The starting design is an antibody Fv that sits against a loop and the adjoining strands of nuclear transport factor 2B from seed plants (Spermatophyta).

Target sequence: MDADALAKAFVEHYYTTFDNNRAGLVNLYQDSSLLTFEGQKIQGAQNIVAKLTSLPFNQCLHSITTVDCQPSSAPNGMLVFVSGNLQLAGEQHALKFSQMFHLLPTPQGSYYVSNDIFRLNYA

Starting design: VH: QVQLVQSGAEVKKPGASVKVSCKASGYTFTNHAINWVRQAPGQGLEWMGWINTRNGDTDYAQKVQGRVTMTADTSTSTAYMDLRSLRSDDTAVYYCARNDRNGDEDYIDVWGQGTTVTVSS VL: DIVMTQTPLSLSVTPGQPASISCKSSQSLLYYDRKDYLYWYLQKPGQPPQLLIYEASNRFSGVPDRFSGSGSGTDFTLKISRVEAEDVGIYYCMQMRERPDTFGQGTKVEIK

All structures and changes in binding are computed, and none is confirmed by measurement. Numbering is sequential along each chain; binder residues carry H: (heavy) or L: (light), and target residues have no prefix.

In CDR-L1, L:Tyr31 lies against Glu91, His93 and Leu95, L:Tyr32 against Pro56, Leu88 and Leu95, L:Arg34 against Tyr122, and L:Tyr37 against His93. CDR-L3 makes backbone hydrogen bonds to Gln92 and His93 and pairs L:Arg97 with Glu91. From CDR-H3, H:Asp104 pairs with Lys96, and the H:Glu105 backbone bonds to His93. Each mutant is built on, and compared with, the best design so far, called the incumbent.

## Mutant 1

H:D104R + L:R34H + L:Y37F is predicted to be strongly unfavorable for binding. H:Asp104 normally bonds to the Ala94 backbone and forms a salt bridge with Lys96, which arginine would plausibly repel. The other edits alter side chains resting on Tyr122 and His93. The mutant cannot be placed reliably, so the cause remains uncertain.

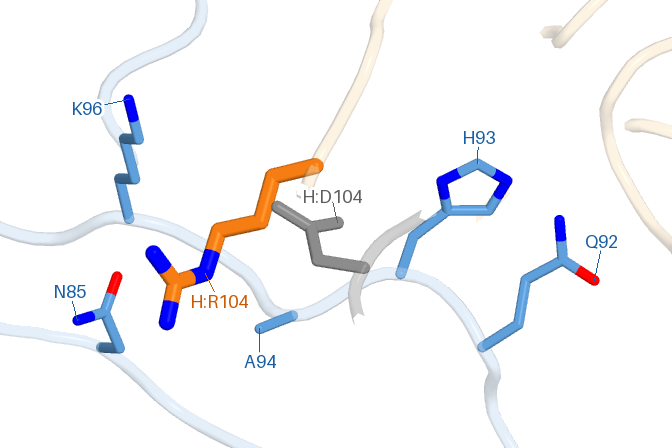
H:D104R near Ala94 and Lys96, with the old side chain gray, the new one orange and target residues blue. Throughout, dashed lines are the polar contacts of just the one model drawn; the description keeps to bonds found in a majority of the models.

## Mutant 2

The modelled interaction of L:Y31N + L:M96A loses much strength against the incumbent. Asparagine probably cannot reproduce the broad packing of L:Tyr31 on Glu91, His93 and Leu95. Alanine could in principle keep the backbone bonds of L:Met96, but no dependable structure is available to check this.

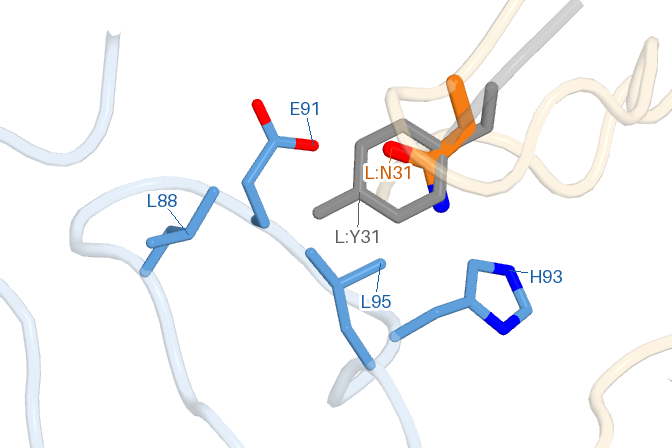
L:Y31N beside Leu88, Glu91, His93 and Leu95.

## Mutant 3

With L:Y32L + L:E98R, the predicted interaction is greatly reinforced, and this mutant becomes the incumbent. Whereas L:Glu98 only grazes Gln92, arginine lies against Gly90 and Glu91 and forms a salt bridge with the latter. L:Leu32 keeps only the Leu95 contact of the tyrosine. Nearby, L:Tyr31 trades His93 for Leu88, and H:Asp106 gains a hydrogen bond to His93. Charge reversal beside an acidic residue is a likely explanation, although neither edit is tested alone.

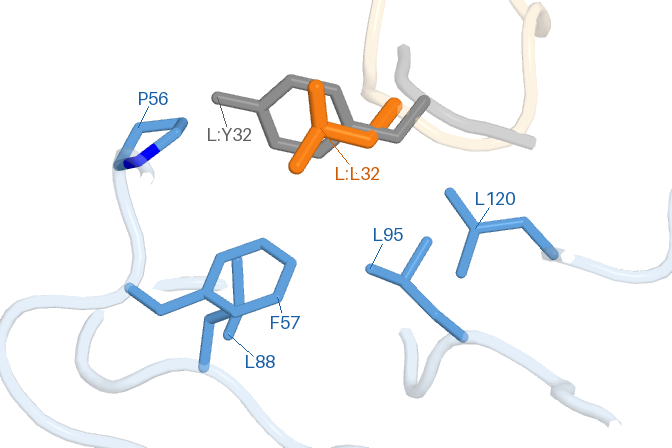
L:Y32L among Pro56, Phe57, Leu88 and Leu95.

## Mutant 4

The result for L:R97N + L:R99S + L:D101N is that predicted binding deteriorates sharply. L:Asn97 gives up the salt bridge to Glu91 and the backbone bond with Gln92, while L:Ser99 scarcely reaches Gln92. L:Asn101 preserves the hydrogen bond to Gln92, which makes the lost arginines the likelier cause.

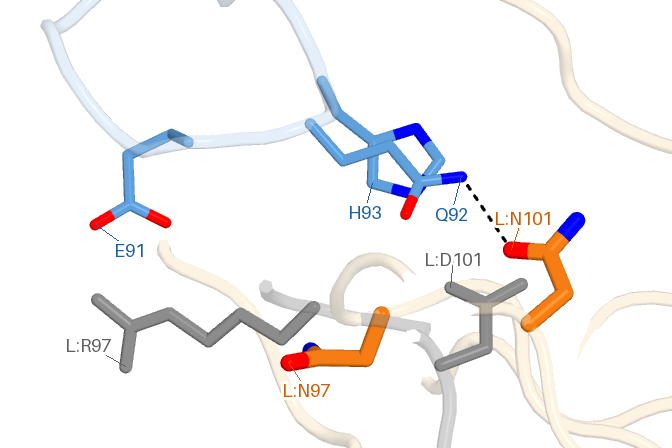
L:R97N and L:D101N near Glu91, Gln92 and His93.

## Mutant 5

The change L:M96F + L:R98N leaves the binder's predicted hold much looser. L:Phe96 keeps the backbone bonds and adds packing on Gln92 and His93, but L:Asn98 loses the salt bridge to Glu91, and L:Arg97 its backbone bond with Gln92. The added packing apparently cannot replace these polar contacts.

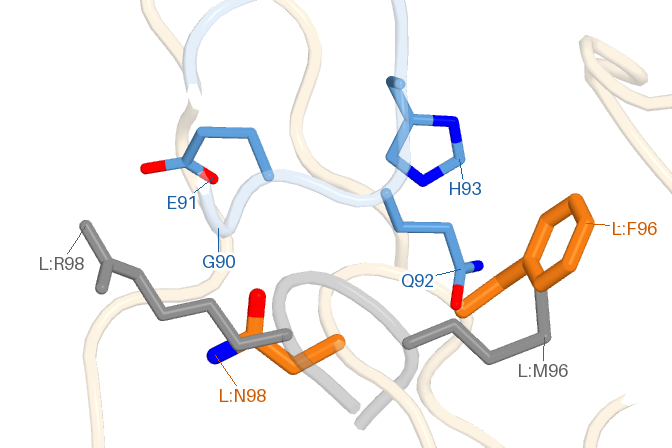
L:M96F and L:R98N along Gly90, Glu91, Gln92 and His93.

## Mutant 6

L:Y31L + L:M96D is computed to be unfavorable for binding. L:Leu31 still meets Glu91 and Leu95 but no longer Leu88. L:Asp96 adds a hydrogen bond to His93, while H:Asp106 loses its own. Reduced nonpolar coverage may explain the decline, though the two effects are not separated.

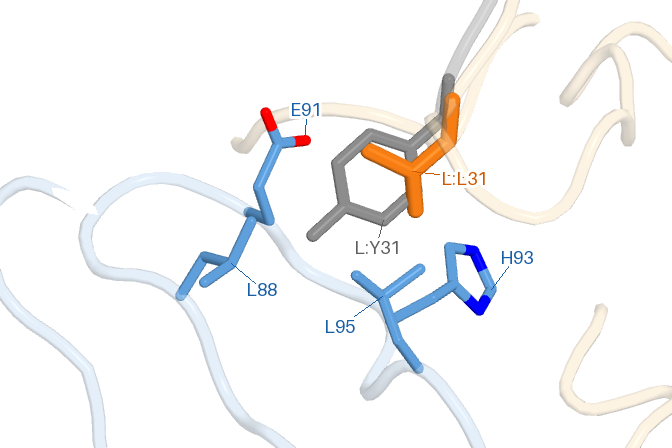
L:Y31L beside Leu88, Glu91 and Leu95.

## Mutant 7

The interaction made by L:Y31N + L:D33I + L:Y37L is predicted to be far weaker than the incumbent's. The original side chains together cover Leu88, Glu91, His93 and Leu95, with L:Asp33 resting on Leu95. Removing both aromatic rings may dismantle this surface, but the mutant has no trustworthy placement.

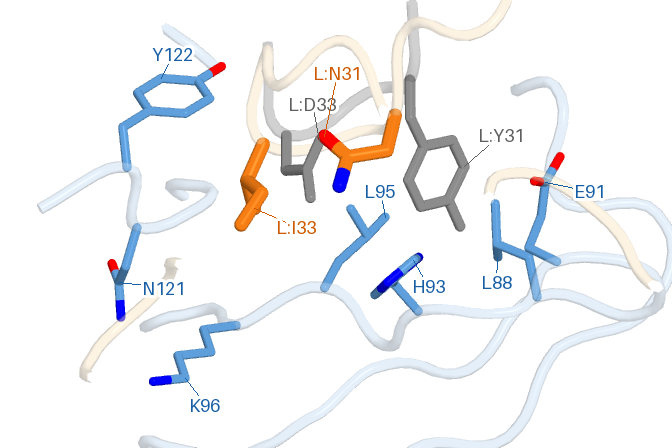
L:D33I and L:Y31N near Glu91, His93 and Leu95, with the mutant laid onto the earlier design's pose.

## Mutant 8

Owing to L:L32I + L:M96Q + L:R98K, the modelled interaction is undermined. L:Ile32 touches Leu95 as leucine does, but the L:Gln96 backbone bonds only to His93, releasing Gln92. L:Lys98 keeps the positive charge yet forms no salt bridge with Glu91, suggesting that arginine's reach and broad guanidinium group matter.

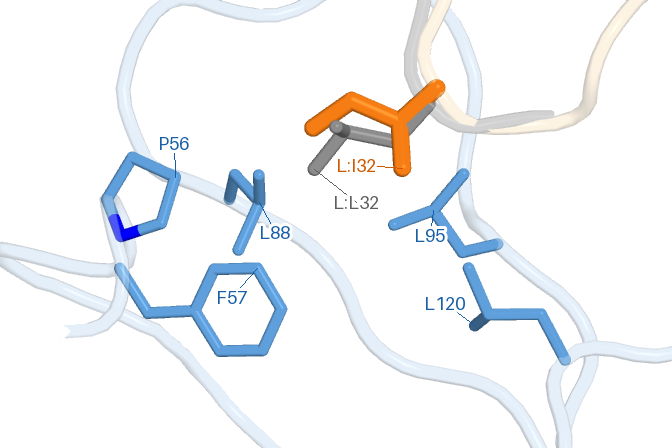
L:L32I among Phe57, Leu88 and Leu95.

## Mutant 9

For L:Y31A + L:R98K, predicted binding deteriorates. Alanine retains none of the tyrosine's packing on Leu88, Glu91 and Leu95, and lysine again merely brushes the loop around Glu91. H:Asp106 also lets go of His93. Either edit could account for the decline.

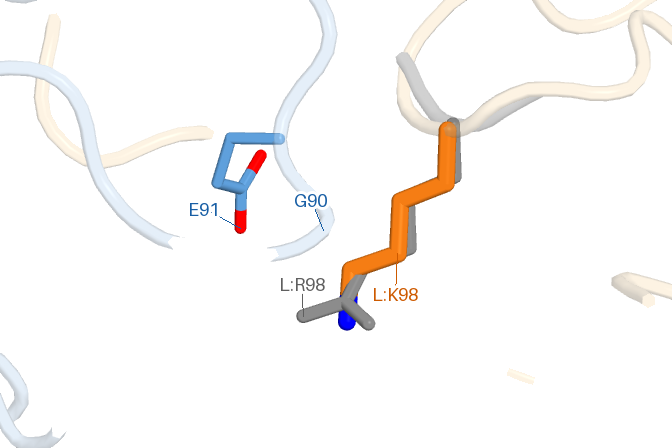
L:R98K next to Gly90 and Glu91.

## Mutant 10

The expected effect of H:D104T + L:Y31F + L:Y37D is a much looser hold on the target. No credible arrangement of the complex emerges, so only chemistry offers a guide. Threonine lacks the charge that pairs with Lys96, and aspartate removes the ring lying on His93. L:Y31F deletes only a hydroxyl, but cannot be assumed harmless.

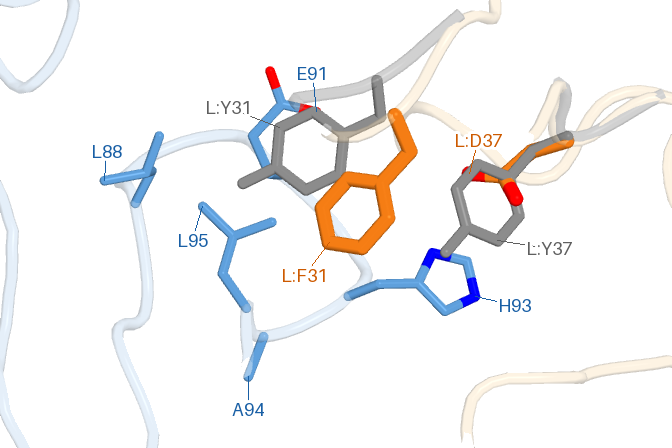
L:Y31F and L:Y37D near Glu91, His93 and Leu95, with the mutant laid onto the earlier design's pose.

## Mutant 11

H:R54Y + H:G103L is predicted to be unfavorable for binding. Neither H:Arg54 nor its replacement engages the target steadily, and H:Leu103, like the glycine, only skims Lys96. These contacts do not explain the result. The effect may be indirect, since L:Tyr31 leaves Leu88 and L:Arg97 loses its backbone bond with Gln92.

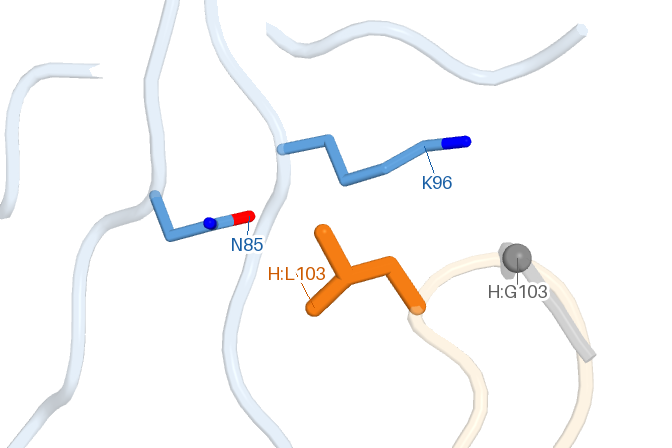
H:G103L near Asn85 and Lys96, with the old binder laid onto the new pose.

## Mutant 12

The modelled interaction of H:R101K + H:G103D + L:M96D gains strength over the incumbent, and all three edits are carried forward. L:Asp96 keeps the backbone bonds to Gln92 and His93 and adds a side-chain hydrogen bond to His93, from which H:Asp106 withdraws. Neither edited heavy-chain residue makes lasting contact. The new bond is a plausible contributor, but L:M96D also appears in the unfavorable mutant 6, so any benefit is conditional or can be outweighed.

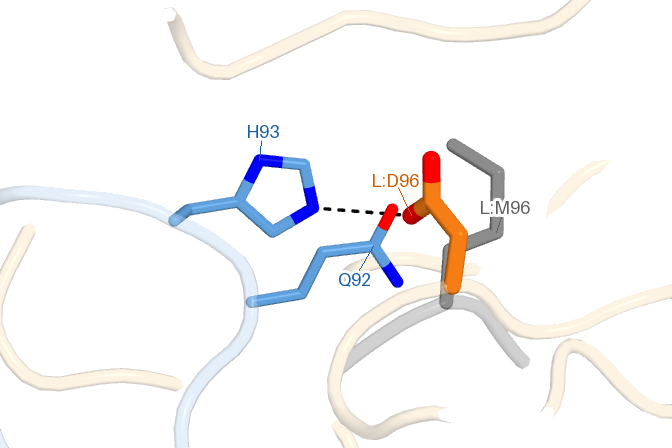
L:M96D beside Gln92 and His93.

## Mutant 13

Owing to H:K101R + L:D96M + L:R98S, the predicted interaction is severely undermined. H:Arg101 stays clear of the target, L:Met96 retains only the backbone bond to His93, and L:Ser98 loses both Gly90 and Glu91. Two edits merely restore residues of the previous incumbent, so the size of the drop points tentatively to the missing L:Arg98.

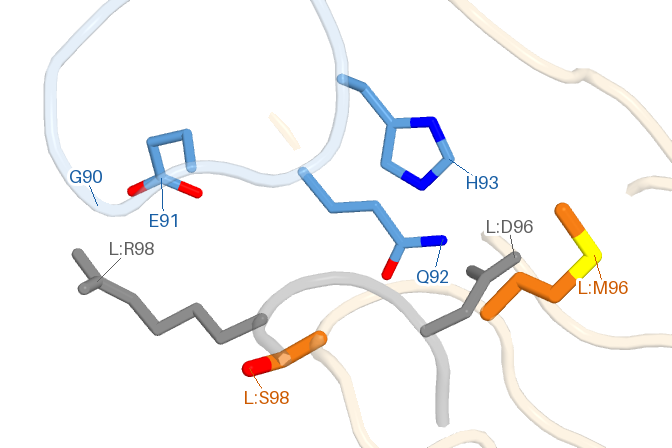
L:D96M and L:R98S along Gly90, Glu91, Gln92 and His93.

## Mutant 14

The result for H:D104A + H:D106N + L:R97L is that computed binding deteriorates. H:Ala104 forfeits the salt bridge to Lys96, and L:Leu97 forfeits that to Glu91 along with the backbone bond with Gln92. H:Asn106, like the aspartate, hardly meets His93. Lost charge pairing is the simplest interpretation.

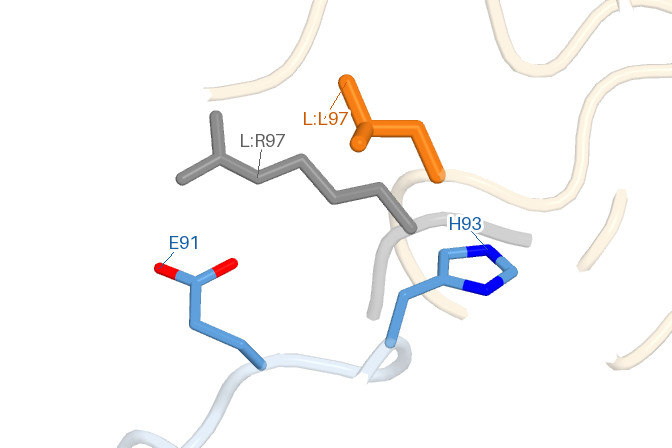
L:R97L near Glu91 and His93.

## Mutant 15

The change L:L32K + L:Y37S + L:D101E makes the predicted hold far looser. In the incumbent, L:Leu32 rests on Phe57 and Leu95, a nonpolar patch probably ill suited to lysine. Serine removes the ring against His93, and glutamate lengthens the side chain that bonds to Gln92. Without a reliable model of the complex, these explanations remain conjectural.

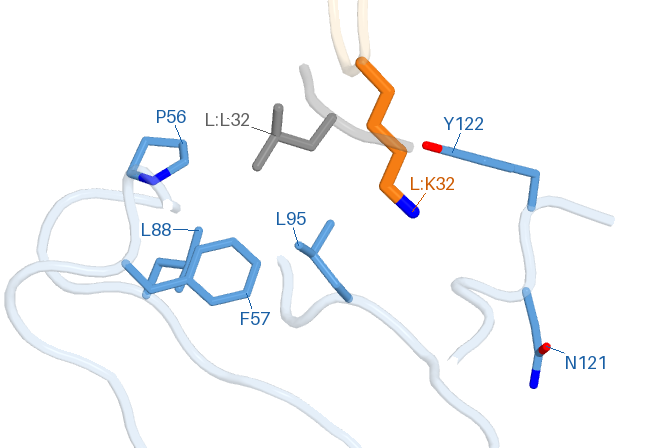
L:L32K among Pro56, Phe57, Leu88 and Leu95.

## The resulting design

The best design overall is mutant 12, which carries H:R101K + H:G103D + L:Y32L + L:M96D + L:E98R. Its interface is modelled with confidence, and it is predicted to bind far better than the starting design.

Final design: VH: QVQLVQSGAEVKKPGASVKVSCKASGYTFTNHAINWVRQAPGQGLEWMGWINTRNGDTDYAQKVQGRVTMTADTSTSTAYMDLRSLRSDDTAVYYCARNDKNDDEDYIDVWGQGTTVTVSS VL: DIVMTQTPLSLSVTPGQPASISCKSSQSLLYLDRKDYLYWYLQKPGQPPQLLIYEASNRFSGVPDRFSGSGSGTDFTLKISRVEAEDVGIYYCMQDRRRPDTFGQGTKVEIK

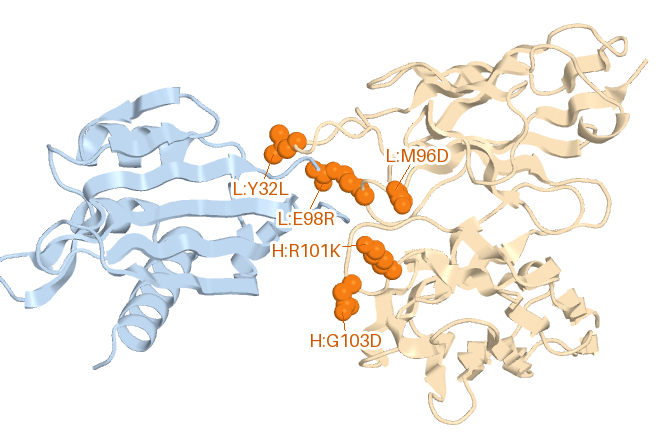
The whole final complex, with the target pale blue, the binder pale orange and side chains that differ from the start as orange spheres.

The predictions favor a binder that grips the target loop from Gly90 to His93 through polar contacts and covers the neighboring nonpolar surface. Because all edits come in combination, preferences at single positions are inferences. Glu91 is best met by L:Arg97 and L:Arg98 together. Gln92 and His93 take backbone bonds from CDR-L3, supplemented by L:Arg99 and L:Asp101 at Gln92 and by a short hydrogen-bonding side chain, L:Asp96, at His93. The favored packing comes from the rings of L:Tyr31 and L:Tyr37, with the aliphatic L:Leu32 against Phe57 and Leu95, while the acidic H:Asp104 complements Lys96.

The predictions disfavor replacing either arginine at Glu91, even with lysine in the case of L:Arg98, as well as removing the acid opposite Lys96 or putting a charge in place of L:Leu32. Both remaining contact tyrosines are best retained: every mutant that alters L:Tyr31 or L:Tyr37 is predicted to bind more weakly.